The target, small ribosomal subunit protein uS15c from flowering plants (Mesangiospermae): MVKNSFISIISQEQEEKEENKGSVEFQVFSFTNKIRRLTSHLGLHKKDFSSQRGLRIILGKRQRLLAYLSKKNRVRYKKLIGQLDIREPKTR

The starting design, a minibinder of 87 residues: SRQKVVRKLQSIIDVVEEIEADDEGRAARMERVITKMEYLMVYLFSEEGMEEISRSVNRLLAAISLGEEEDAEKIREALEEIIRMAQ

This is the structural model for those sequences.
């Protein structure tokens, strides 16, 4: 029983050098990719109302993170929207 | 570092060249290109002074992901231009 625990620990230690994937930037990037894929999907499957609703939910989540980042650190916010080519909200 | 970004870009070009050489398995290889470009974007978030490179990578990734750029030769040329920006 004890042997399996040590093997598992060794495997996990090899991944310490990864970037901070829990960051606001990573989460916005992930939502942005999903938004692009859902938008493309809906261009082909225009009556997929479940995906339409899902897209609106994800847009809302990304907007909340962007608003949080804009208040917390405006320099990081401006860098991120420039890196990801995200349009600031005006009606469209 | 810039040298690491260049090596990551070259790794992506290697997959694109496989597509240019043999169209069999194109869809799977294009998915590998997309995945490698996504990991490159994650790396670039932590790098300083790489905003122009990041923007170029993201724009190319978006075009590939949406099917707006499907020509392997043009994708390779775009990746080579980004390498020149990083050098």

The site on the target brought together two helical stretches. One carried Glu25, the aromatic Phe26 and Phe29, Asn33, and the positively charged Arg36 and Arg37. The other carried Lys79, Leu80, Gly82, Gln83 and Leu84, while Lys21, Gly22 and Asp85 lay in adjoining loops. All structures and outcomes here were computed by predicting and comparing interfaces, and none was measured. Each mutant was built on the best design so far, called the reference, and judged against it.

The starting design was the first reference. It could not be placed on the target with confidence, so its residues had no known partners. The first change, R55Y, exchanged a charged arginine in the binder's third helix for an aromatic tyrosine. The mutant was a poorer predicted binder. Its placement was also uncertain, and no contact could explain the loss.

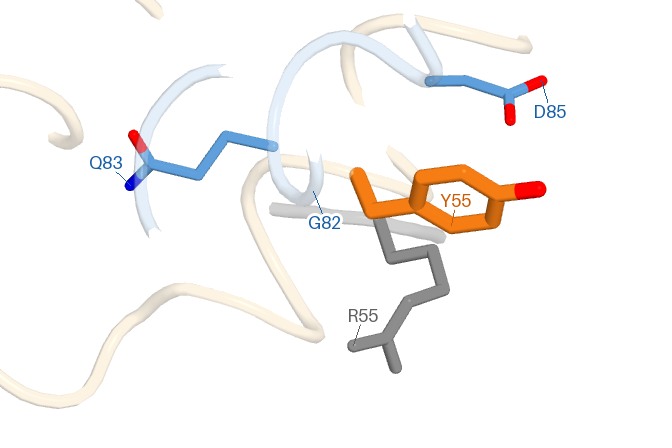
R55Y, with the old side chain in gray, the new one in orange, and target Gly82, Gln83 and Asp85 in blue. Each close-up shows one of several predicted models, with close polar atoms joined by dashes; the description keeps to bonds found in a majority of the models.

Farther along the same helix, L66F kept the side chain hydrophobic but enlarged it to a flat ring. This gave a poorer predicted binder, again without a dependable pose. The extra bulk may have been hard to accommodate.

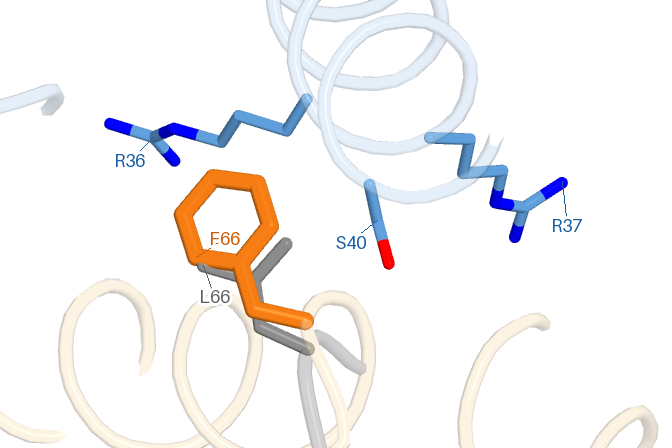
L66F, shown with target Arg36, Arg37 and Ser40.

The next mutant combined F45S, which removed an aromatic ring from the second helix, with E47P, which put proline in the following loop. It was a poorer predicted binder, and its position remained unresolved. Serine offers little hydrophobic surface and proline restricts the backbone, but the two effects could not be separated.

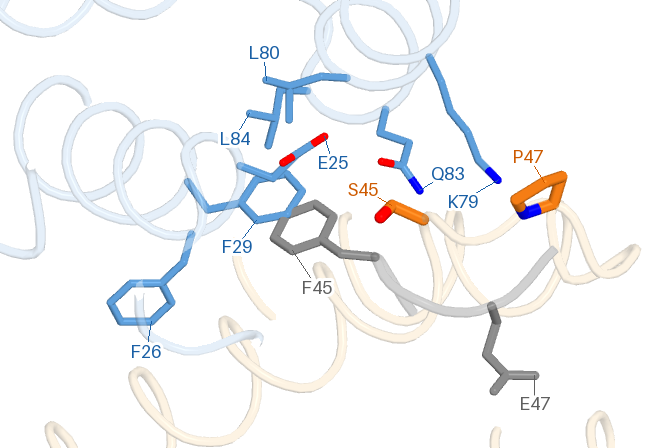
F45S and E47P, with target residues including Phe26, Phe29, Leu80 and Gln83.

R59K, in the third helix, preserved a positive charge while replacing arginine's broad guanidinium group with a compact amine. The result was a poorer predicted binder. Lysine offers fewer ways to hydrogen bond, which might have mattered, although there were no reliable contacts to check this against.

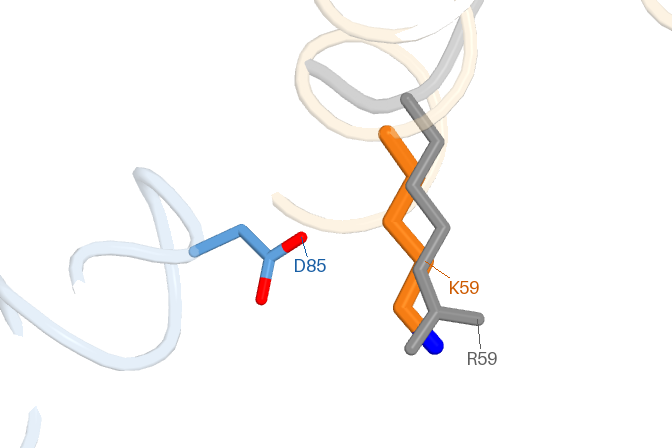
R59K beside target Asp85.

A27F and M41A together redistributed bulk along the second helix, adding a ring at one position and trimming a long side chain at the other. The pair made a poorer predicted binder with no settled placement. Either change could have been responsible.

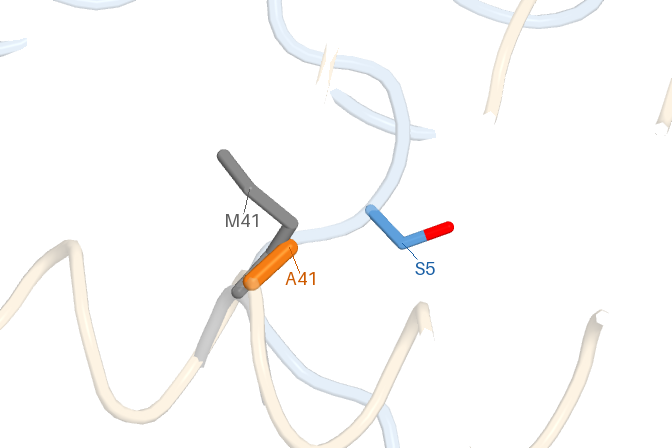
M41A and target Ser5, with the old binder laid onto the new pose.

In the third helix, N58Y replaced a small amide with a much larger phenol. This mutant was a poorer predicted binder too, and it yielded no trustworthy contacts. An aromatic ring can bury a large surface, but only where there is room for it.

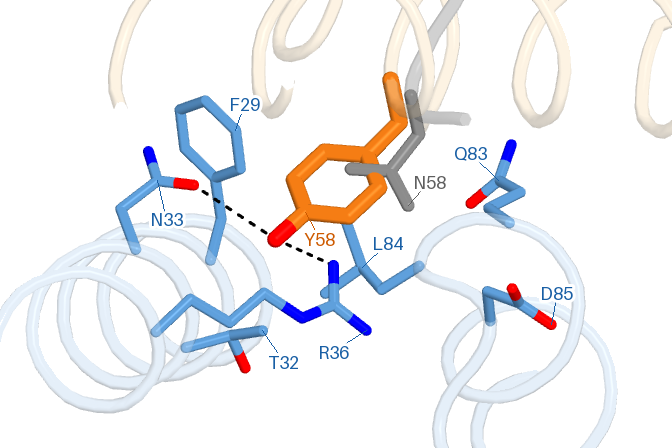
N58Y among target residues including Phe29, Asn33, Arg36 and Leu84.

M41L swapped the flexible methionine in the second helix for a branched side chain of similar size. Conservative as it was, the change produced a poorer predicted binder. With the pose still in doubt, a preference for methionine's adaptable shape was only a guess.

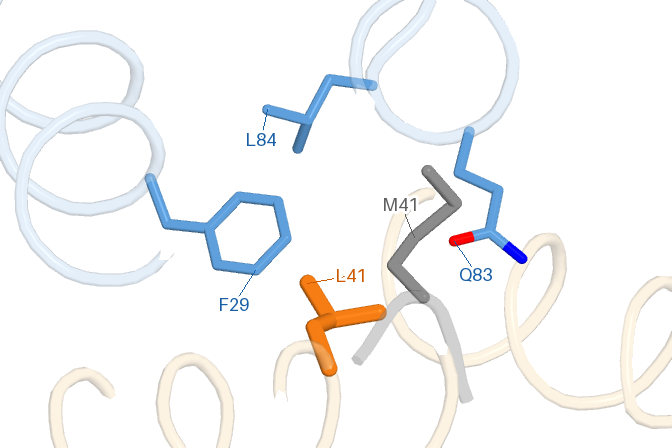
M41L, shown with target Phe29, Gln83 and Leu84.

M41A then appeared alongside E47S, which removed a negative charge from the binder's loop. The combination was a poorer predicted binder and could not be placed reliably. Every mutant lacking Met41 had now lost ground, which suggested that the methionine was useful, though alanine was never tested there alone.

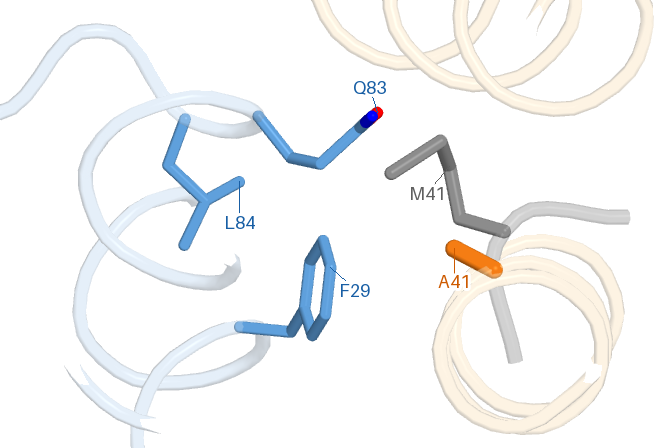
M41A, shown with target Phe29, Gln83 and Leu84.

L66V shortened the leucine in the third helix while keeping it hydrophobic. As a predicted binder, the mutant was about level with the reference, and the change was not kept. Its pose was uncertain, but the comparison with L66F hinted that this position tolerated a smaller aliphatic group more readily than a ring.

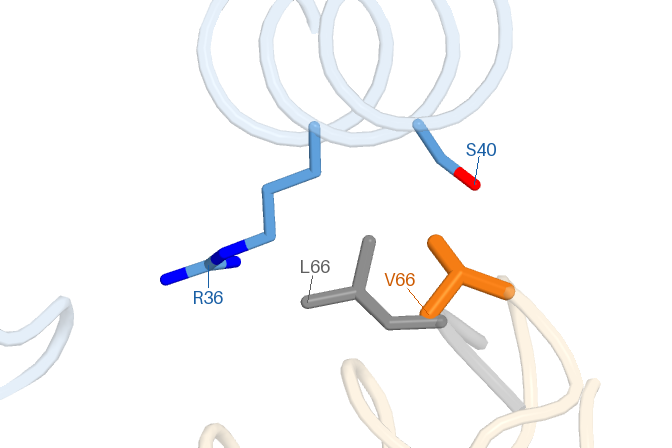
L66V beside target Arg36 and Ser40.

A62L and L66P altered neighboring turns of the third helix, enlarging one side chain and turning the other into proline. The mutant was a poorer predicted binder that lacked a credible pose. Proline cannot donate the backbone hydrogen bond that a helix relies on, so distortion was plausible, as was crowding by the new leucine.

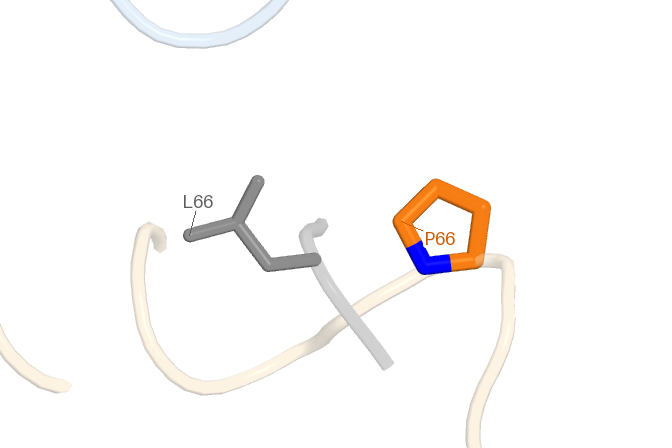
L66P, with the old binder laid onto the new pose and no target residue near enough to draw.

S65D, still made on the starting design, put a negative charge in the third helix in place of a serine with no known partner. The mutant was a better predicted binder and became the reference. It had a confident pose, in which Asp65 formed a salt bridge with target Arg37. Pairing a carboxylate with this basic part of the target probably helped fix the binder's orientation.

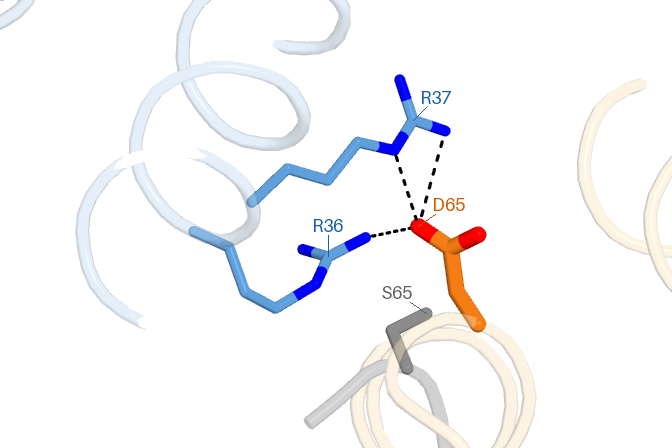
S65D beside target Arg36 and Arg37.

D65E kept the charge that paired with target Arg37 and lengthened the side chain by one methylene group. It gave a poorer predicted binder, so Asp65 stayed. Confidence in the pose was lost again. Charge alone was apparently insufficient, and the shorter, less flexible aspartate may have held its carboxylate at a more suitable distance.

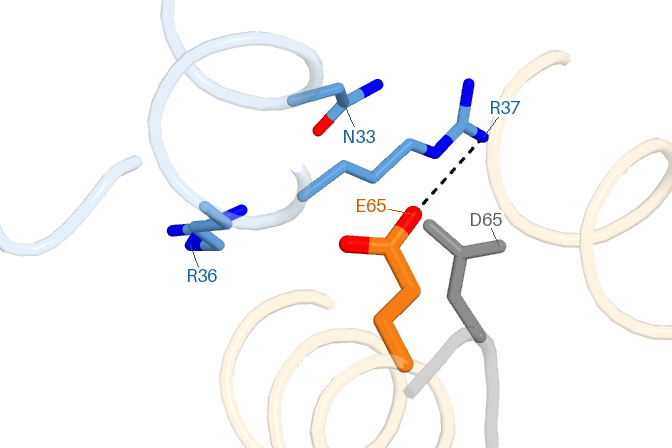
D65E, shown with target Asn33, Arg36 and Arg37.

F45M replaced a ring in the second helix with a flexible hydrophobic chain. In the reference, Phe45 nestled against target Glu25, Phe29, Leu80 and Gln83, and a backbone hydrogen bond linked it to target Lys79. The mutant was a far poorer predicted binder and could no longer be positioned reliably. Methionine probably could not reproduce the broad, rigid surface with which phenylalanine spanned both helical stretches of the site.

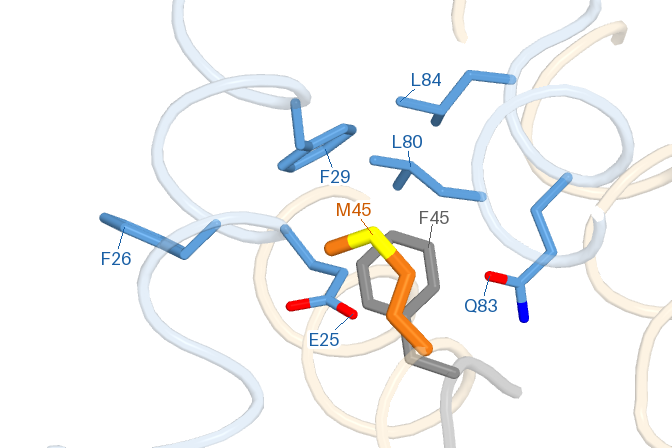
F45M among target residues including Glu25, Phe26, Phe29 and Leu80.

E51S substituted a small, neutral serine for a third-helix glutamate that had rested against target Lys79. This was a far better predicted binder, and the new reference carried both S65D and E51S. Ser51 only grazed target Lys79 and Gln83, so its own contacts did not account for the gain. The glutamate may have crowded the interface or been costly to strip of water. An acid lying near a lysine is not necessarily in a useful salt bridge.

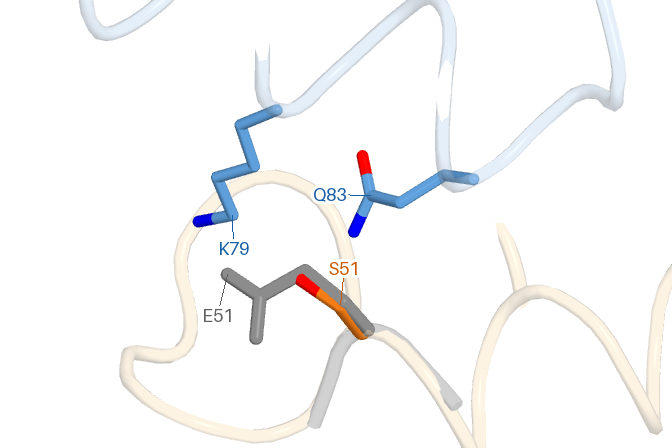
E51S beside target Lys79 and Gln83.

V42L and S54I came together. In the second helix, Val42 had leaned on target Phe26, while in the third, Ser54 had touched target Gln83 and hydrogen bonded to it. The double mutant proved a far better predicted binder, and both changes passed into the reference.

Leu42 still met Phe26, and Ile54 lay against Gln83 without the hydrogen bond. Other binder residues adjusted: Ser51 now pressed against Gln83 and hydrogen bonded to it, and Phe45 reached target Gly22. In exchange, Phe45 gave up its contact with Gln83 and its backbone hydrogen bond to target Lys79, and binder Leu44 lost a backbone hydrogen bond to Gln83. The larger hydrophobic side chains probably filled the interface better, outweighing the lost bonds, but neither change could be credited alone.

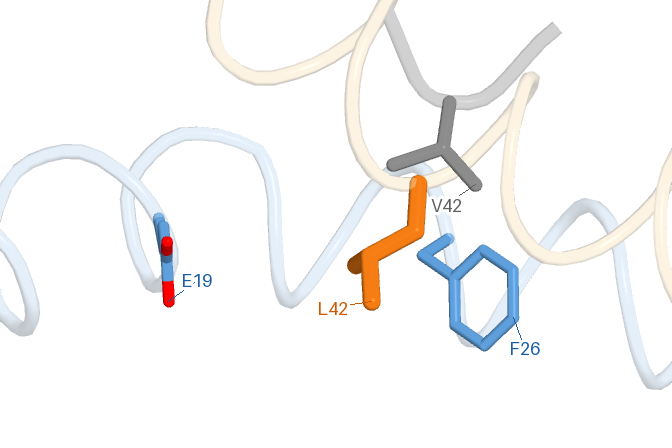
V42L beside target Glu19 and Phe26.

L42I exchanged the leucine lying against target Phe26 for its isomer. The mutant was a poorer predicted binder, and Leu42 was retained. Ile42 still touched Phe26, so the difference was not a lost partner. Isoleucine, like the earlier valine, branches close to the backbone, and leucine's more distant branch may have suited the ring or the helix better.

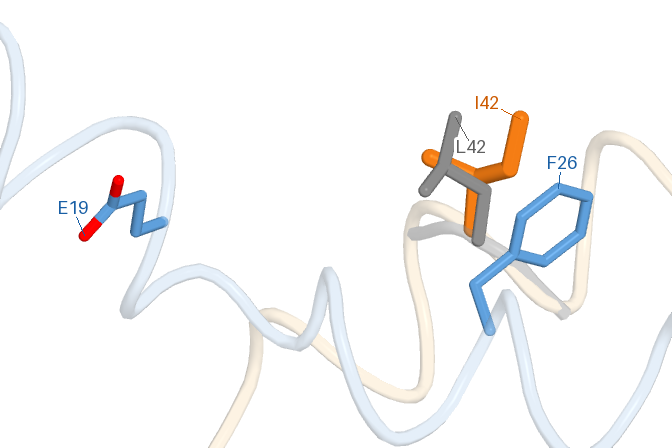
L42I beside target Glu19 and Phe26.

F45H put a smaller, polar ring in place of Phe45, which in this reference touched target Gly22, Glu25, Phe26, Phe29 and Leu80. The result was a far poorer predicted binder. The binder took up a different pose, with His45 against target Val2. Taken with the methionine and serine mutants, this suggested that the position needed a side chain that was both aromatic and hydrophobic.

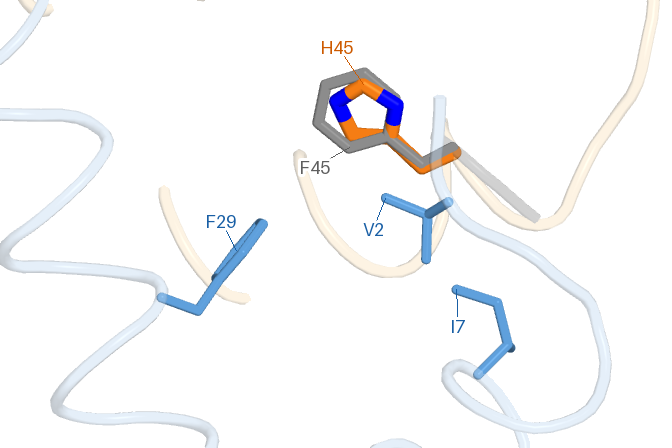
F45H with target Val2, Ile7 and Phe29, the old binder laid onto the new pose.

The best design overall carried V42L, E51S, S54I and S65D. It was a far better predicted binder than the start, and its interface was modelled with confidence.

Its sequence: SRQKVVRKLQSIIDVVEEIEADDEGRAARMERVITKMEYLMLYLFSEEGMSEIIRSVNRLLAAIDLGEEEDAEKIREALEEIIRMAQ

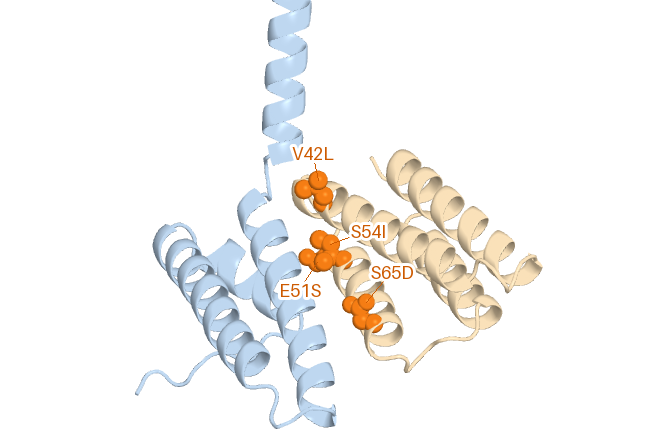
The whole final complex, with the target in pale blue, the binder in pale orange and the side chains that differ from the start as orange spheres.

Against this target, the predictions favored a hydrophobic center with matched charges beside it. From the binder's second helix, Phe45 covered the patch around target Phe26, Phe29 and Leu80, supported by Leu42 on Phe26 and Met41 on Phe29. From the third, Leu61 also met Phe29, and Asn58 lay against target Leu84. Target Gln83 was best served by a small hydrogen-bonding serine at binder position 51, accompanied by Ile54, whose benefit was seen only together with Leu42.

The target's arginines called for acids. Binder Asp65 formed salt bridges with Arg36 and Arg37 in the final model, and binder Glu38 also paired with Arg37, while binder Ala62 and Leu66 lay along Arg36. With the charges reversed, binder Arg59 paired with target Asp85. Glu38 and Leu61 were never varied, so their roles rested on the structure alone.

The predictions argued most strongly against replacing Phe45 or keeping glutamate at binder position 51. They also disfavored the aromatic rings tried at 55, 58 and 66, and several seemingly mild swaps: leucine at 41, isoleucine at 42, lysine at 59 and glutamate at 65. At those positions, the favored side chain appeared to need a particular length and shape as well as suitable chemistry.